Designing a minibinder against an Acidobacteriota anti-sigma factor antagonist

The target, an anti-sigma factor antagonist from an Acidobacteriota bacterium: MGSQTMPLEITQRETNGIYLLALKGRLVLGQENGGLLAMTDNLLASGATRIVINLEQVNYVDSAGLGALIEIHRKTKAKGGGLKLCNLGPNLRRALEIARLLPIFETCPTETAAVASF

The starting 65-residue binder: SEEEEEEEEEVEEAVAELLRRIIDEGVSDEEVIRILEEIIEILLDAGNYEAAEVFLSILKFIEGQ

Modelled complex:
């Protein structure tokens, strides 16, 4: 039995009605997307509208991961809030640029900047 | 070339405008699908097969939601 790749780890914090999700690992097709989407769906159902996703420790994203970010962005906007991304590394920034997605996401250098910009 | 750079900027602006409709305008899931199909067509016509493949994968992900 070989070892398996660890799934995406998600740490949730809250400040002033803004939910901060720190992701660690790979944002790819599979349980990782389902866990993030399930968590954000639960937050939205509980009344949350403002989400910050910290991507500092995300080392890879695929198309399903990009799709998940689009869905979260759309859902938070529909509730009158928004999604902000922070701490984008150069590889993830390039992935968003290649996919033509960088202009539609609000990106900030840090969690503090993202929270302040709401 | 300068002409090729201008064409790429026009494609980028067209795709960005369509994506903003998906995000900001509260469109139905069926309209999201049609908009993604339009983005894919624009990218294929421009020869940007790498980005087109990314959007095809995103489309399939959203259809499975």
């Amino acid at each position: 039995m070989g070892s398996q790749t660890m799934p995406l780890e998600i740490t949730q914090r809250e400040t002033n009605g803004i939910y901060l999700l720190a992701l660690k690992g790979r944002l790819v097709l599979g349980q990782e997307n389902g866990g993030l989407l399930a968590m954000t769906d639960n937050l939205l159902a509980s009344g949350a509208t403002r989400i910050v996703i910290n991507l500092e420790q995300v080392n890879y994203v695929d198309s399903a991961g990009l799709g998940a970010l689009i869905e979260i962005h759309r859902k938070t906007k529909a509730k009158g809030g928004g999604l902000k991304l922070c701490n984008l590394g150069p590889n993830l920034r390039r992935a968003l640029e290649i996919a033509r997605l960088l202009p539609i996401f609000e990106t900030c250098p840090t969690e503090t900047a993202a929270v302040a910009s709401f | 070339s300068e002409e090729e750079e201008e064409e790429e900027e026009e494609v980028e602006e067209a795709v960005a405008e369509l994506l903003r409709r998906i995000i900001d305008e509260g469109v139905s899931d069926e309209e999201v699908i049609r908009i993604l199909e339009e983005i894919i067509e624009i990218l294929l016509d421009a020869g940007n097969y790498e980005a087109a493949e990314v959007f095809l994968s995103i489309l399939k992900f959203i259809e499975g939601q």

The site was mostly helical. The target offered a largely nonpolar surface, including Leu37, Ala64, Gly67, Ile70, Ala99, Leu101 and Ile104, along with charged Glu71, Arg74, Lys77 and the loop residue Arg100. The binder met it chiefly with its first and third helices. Each trial made replacements in the parent, meaning the best design so far, and was compared with it. All structures and binding effects here were inferred by computation, and none was observed experimentally.

Trial 1. For this binder, L19F was predicted to hinder binding greatly. Leu19, in the first helix, had rested against target Leu101 and Ile104. Phenylalanine kept the nonpolar character but added a rigid ring that may have been hard to fit. No reliable pose emerged to test that idea.

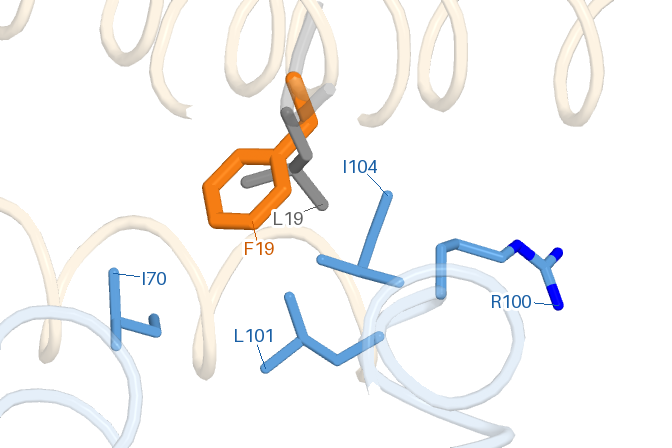
L19F near target Ile70, Leu101 and Ile104, with the old side chain gray, the new one orange and target residues blue. Each close-up shows one of several predicted models, with close polar atoms joined by dashes; the text follows the consensus of the predictions, so the two can differ.

Trial 2. With Q65F, predicted target engagement fell far below the parent's. The binder's terminal Gln65 had only grazed target Leu37. A ring could in principle cover that leucine, but the complex could not be modelled with confidence, and the cause remained unclear.

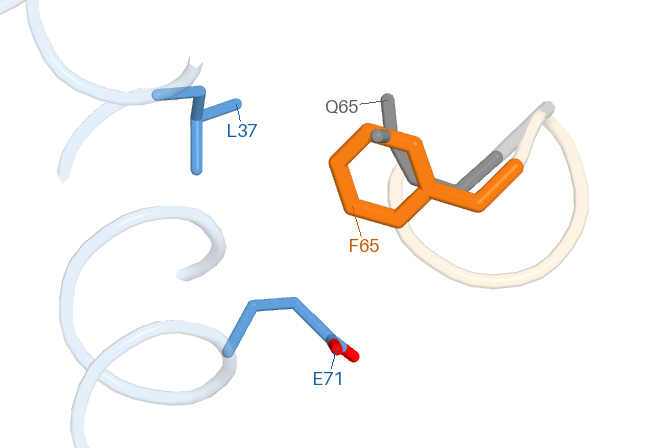
Q65F beside target Leu37 and Glu71.

Trial 3. Due to R20W, the modelled interaction was badly undermined. Arg20, in the first helix, had just brushed target Ile104. A flexible, charged side chain gave way to a bulky aromatic one, and again there was no dependable pose to interpret.

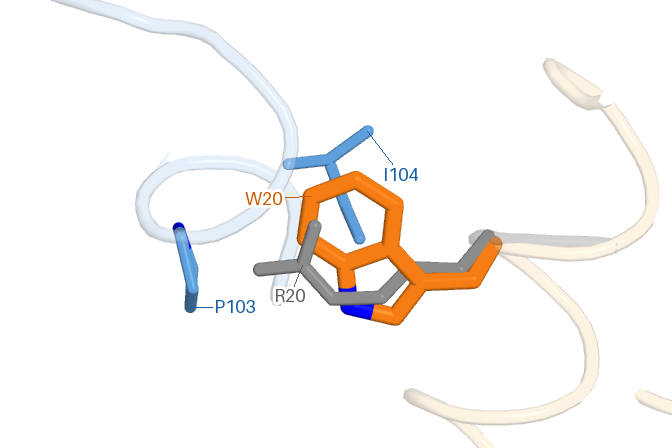
R20W beside target Pro103 and Ile104.

Trial 4. R20K/F61M was expected to hinder binding. Lysine preserved the charge at position 20, while methionine removed a third-helix ring that had lain across target Leu37, Ala64, Gly67 and Ala68. Losing that broad cover was a plausible cause, but the pose was uncertain and neither replacement was tested alone.

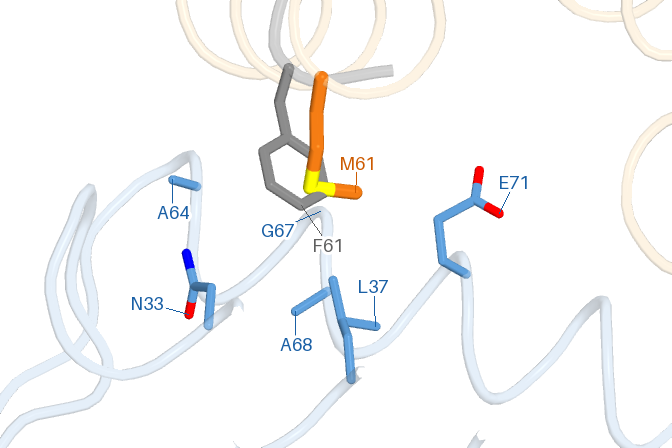
F61M near target Leu37, Ala64, Gly67 and Ala68.

Trial 5. I62F greatly improved predicted engagement. In the third helix, Ile62 had packed against target Glu71, and Phe62 reached Ile70 as well. That added nonpolar contact probably outweighed two apparent costs: binder Ile58 left target Gly67, and binder Asp29 came near the like-charged Glu71. This design became the parent.

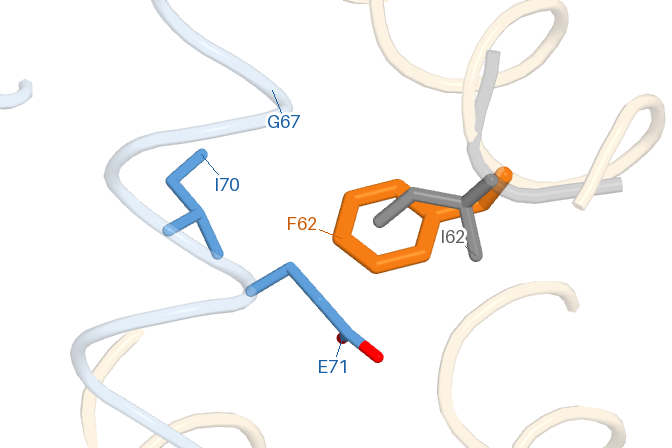
I62F with target Gly67, Ile70 and Glu71.

Trial 6. With E12K/F62I, the computed interaction was severely undermined. In the first helix, Glu12's salt bridge to target Arg100 gave way to a lysine facing another positive charge. The restored Ile62 scarcely reached target Glu71, and binder Phe61 lost target Leu37. The reversal agreed with the previous trial, though charge repulsion may have contributed too.

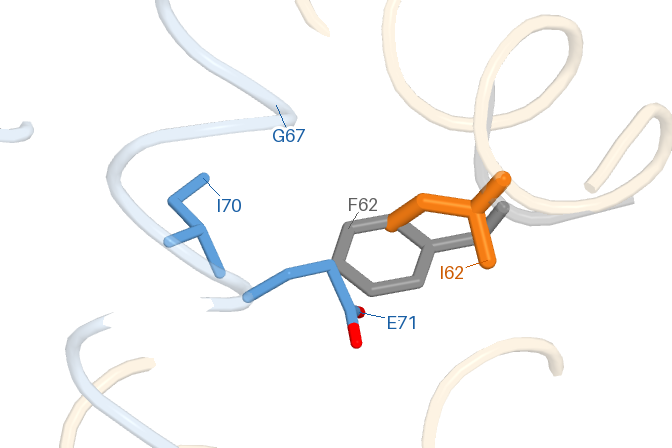
F62I with target Gly67, Ile70 and Glu71.

Trial 7. F55Y/G64A was predicted to help binding. Phe55, in the third helix, had contacted target Ala99 and Leu101. Tyrosine gave up Leu101 but stayed on Ala99 and hydrogen-bonded to its backbone. Binder position 64 made no steady contact before or after, though alanine may have stabilized the helix. The credit could not be divided, and both replacements were carried forward.

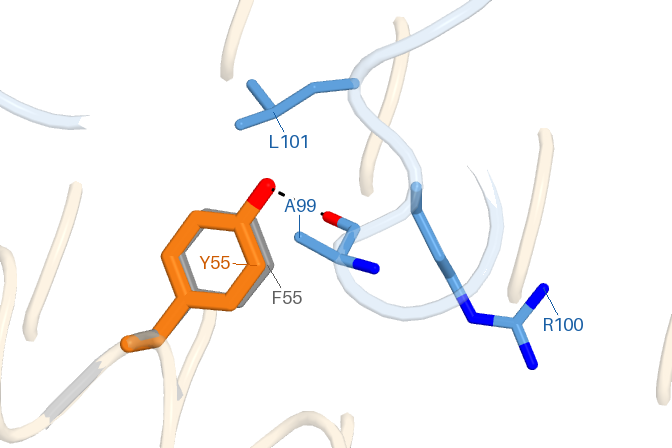
F55Y with target Ala99, Arg100 and Leu101.

Trial 8. Y55W reduced predicted engagement relative to the parent. Yet tryptophan kept both the packing and the backbone hydrogen bond at target Ala99, and added Ile70 and Leu101. Binder Asp29 even moved away from target Glu71. These contacts did not explain the decline.

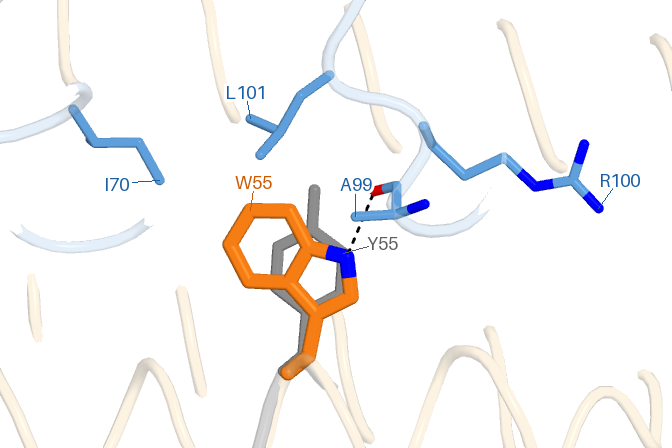
Y55W among target Ile70, Ala99 and Leu101.

Trial 9. Due to L19D/V27D, the modelled interaction was greatly weakened. Leu19 had covered target Leu101 and Ile104, while Val27, in a binder loop, had hydrogen-bonded through the backbone to target Arg74. Burying a carboxylate against nonpolar residues is costly, which made Asp19 the likelier cause, but no trustworthy pose was obtained.

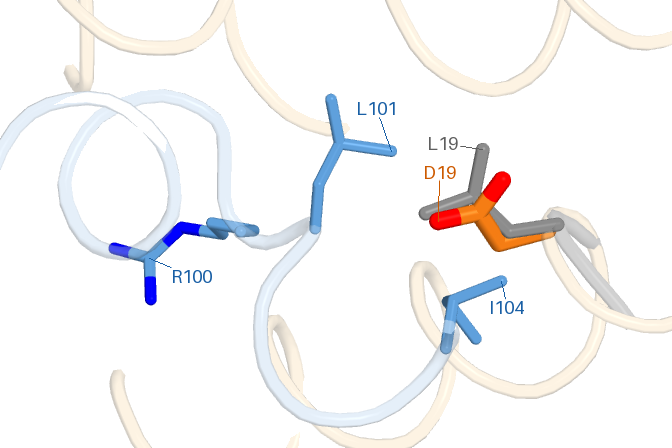
L19D laid onto the parent's pose, near target Arg100, Leu101 and Ile104.

Trial 10. For this binder, A51V/V54I was expected to aid binding. Both third-helix residues had made only glancing contacts. Now Val51 packed against target Arg100 and Ile54 against Ala99. Binder Phe62 also gained target Gly67, while binder Glu50 lost target Ile98. The slightly larger side chains probably filled spare room, and the pair entered the parent together.

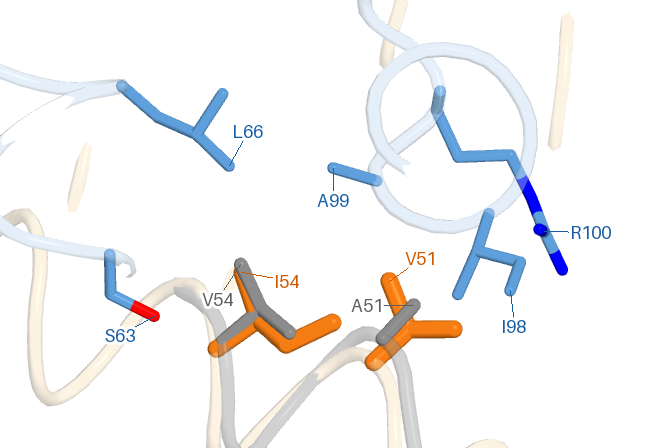
A51V/V54I with target Ser63, Leu66, Ile98, Ala99 and Arg100.

Trial 11. Under A16T/L19F, predicted engagement dropped. Thr16, like the alanine before it, hardly touched the target. Phe19 retained target Leu101 and Ile104 and added Ile70, but binder Ile58 lost target Ser63 and binder Phe62 lost target Gly67. The ring may have displaced the third helix, consistent with the poor showing of L19F alone.

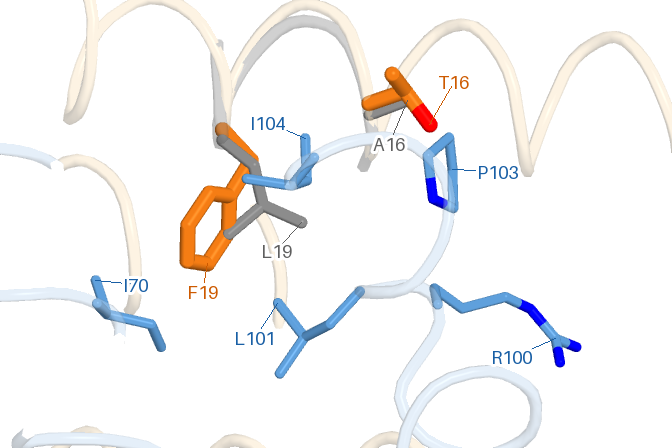
A16T/L19F with target Ile70, Leu101, Pro103 and Ile104.

Trial 12. V27L left the computed interaction essentially undisturbed. The loop's backbone hydrogen bond to target Arg74 survived, presumably because it did not rely on which nonpolar side chain was present. Binder Ile58 slipped off target Leu66 at no evident cost. The parent kept valine.

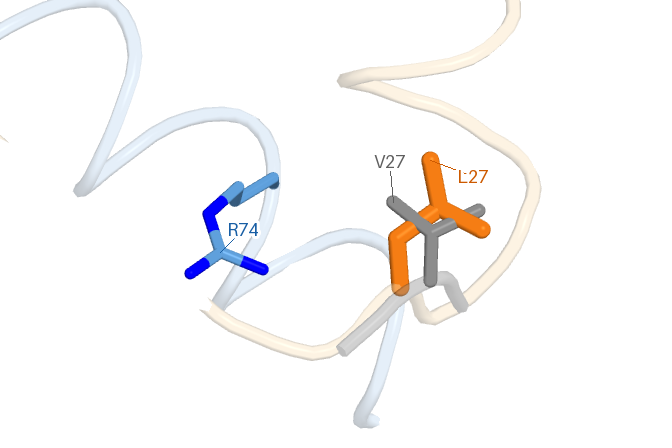
V27L beside target Arg74.

Trial 13. N48Q was predicted to be binding-neutral. Asn48, in a binder loop, had barely reached target Arg100, whereas the longer glutamine hydrogen-bonded to it. Such a bond may have gained little over bonding to water, and binder Ile58 again lost target Leu66. The replacement was not retained.

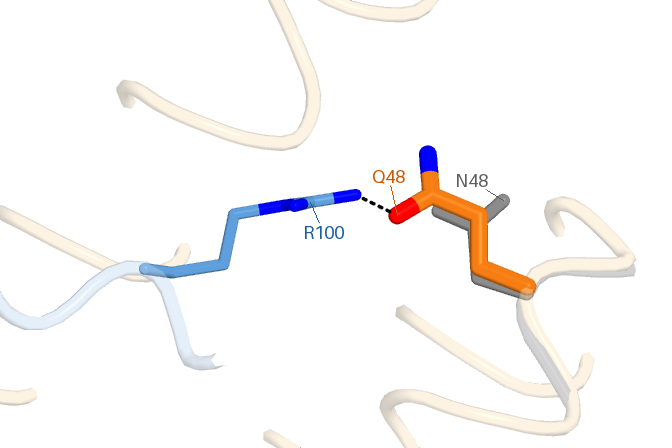
N48Q beside target Arg100.

Trial 14. I23D/N48D sharply reduced predicted engagement. Ile23, in the first helix, had nestled among target His73, Arg74, Lys77 and Ile104. Asp23 hydrogen-bonded to His73 and formed a salt bridge with Lys77, but lost Arg74 and Ile104. Asp48 paired with target Arg100. Meanwhile, binder Asp24 lost its bridge to Lys77, and binder Val51 its packing on Arg100. The new charge pairs apparently could not repay the nonpolar contact given up.

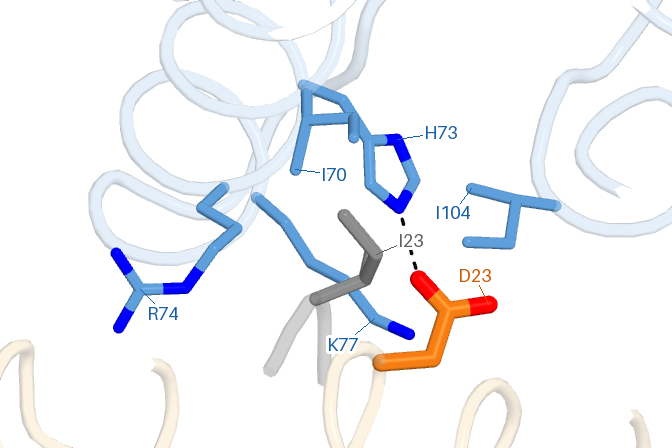
I23D among target Ile70, His73, Arg74, Lys77 and Ile104.

Trial 15. Due to Y55F/F61D, the modelled interaction was heavily undermined. Phe55 touched target Leu101 but lost the hydrogen bond and packing at Ala99. Asp61 kept only target Ala64 from the patch the ring had covered, and binder Ile58 lost target Leu66 and Ile70. Either replacement could have contributed, and a small, charged side chain seemed especially ill suited to that nonpolar patch.

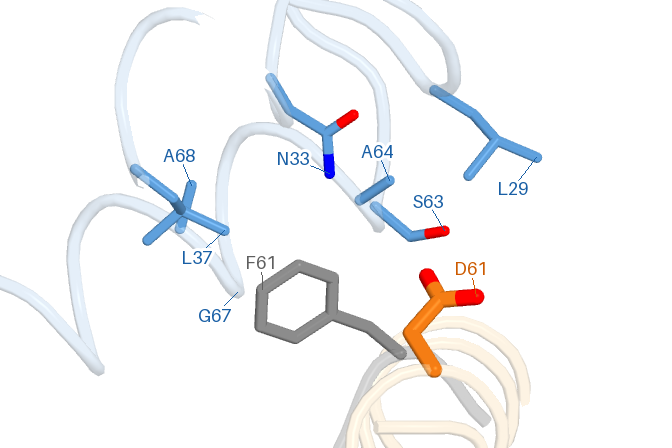
F61D near target Leu37, Ala64, Gly67 and Ala68.

Trial 16. For this binder, D24E was expected to leave binding about the same. Asp24, in the first helix, had formed a salt bridge with target Lys77, while Glu24 held no steady contact. Binder Ile23 gained target Ile70 and binder Ile58 lost target Leu66. The bridge therefore seemed dispensable, and the parent stayed unchanged.

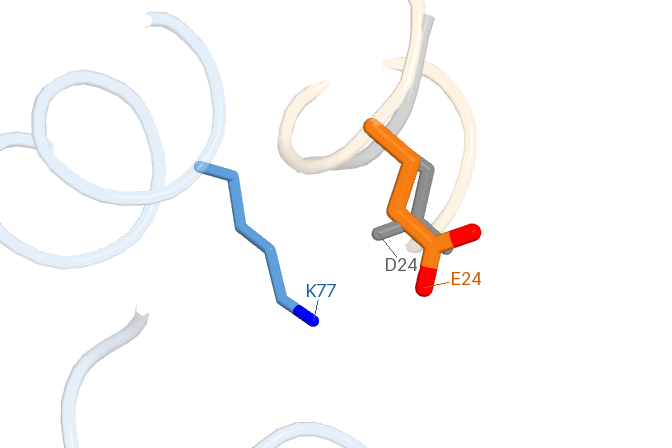
D24E beside target Lys77.

The best design overall came from trial 10 and carried A51V/V54I/F55Y/I62F/G64A. It was predicted to bind far better than the start, with a confidently modelled interface.

Its sequence: SEEEEEEEEEVEEAVAELLRRIIDEGVSDEEVIRILEEIIEILLDAGNYEVAEIYLSILKFFEAQ

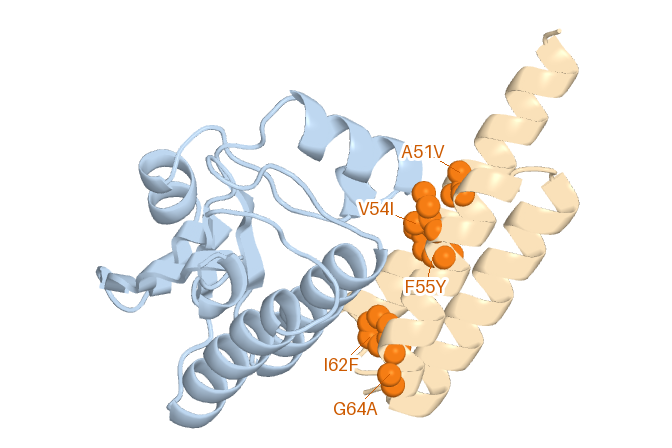
The whole final complex, with the target pale blue, the binder pale orange and side chains that differ from the start as orange spheres.

What did this target want? The predictions favored a close-fitting, nonpolar third helix. The clearest single gain was binder Phe62, over target Gly67, Ile70 and Glu71. Beside it, binder Phe61 covered the shallow patch from target Leu37 to Ala68, and binder Ile58 met target Ile70. Around target Ala99 and Arg100, the favored binder residues were Val51, Ile54 and the hydrogen-bonding Tyr55, although each arrived as part of a pair. In the first helix, the models preferred aliphatic Leu19 and Ile23 against target Leu101 and Ile104.

At the edge, binder position 27 accepted valine or leucine while its backbone held target Arg74, and gaining or losing a polar contact at binder position 48 or 24 mattered little. The predictions argued against larger rings at binder positions 19 and 55, and against the aromatics tried at 20 and 65. They also disfavored every design with aspartate in place of the nonpolar residue at 19, 23 or 61, even when it brought new salt bridges.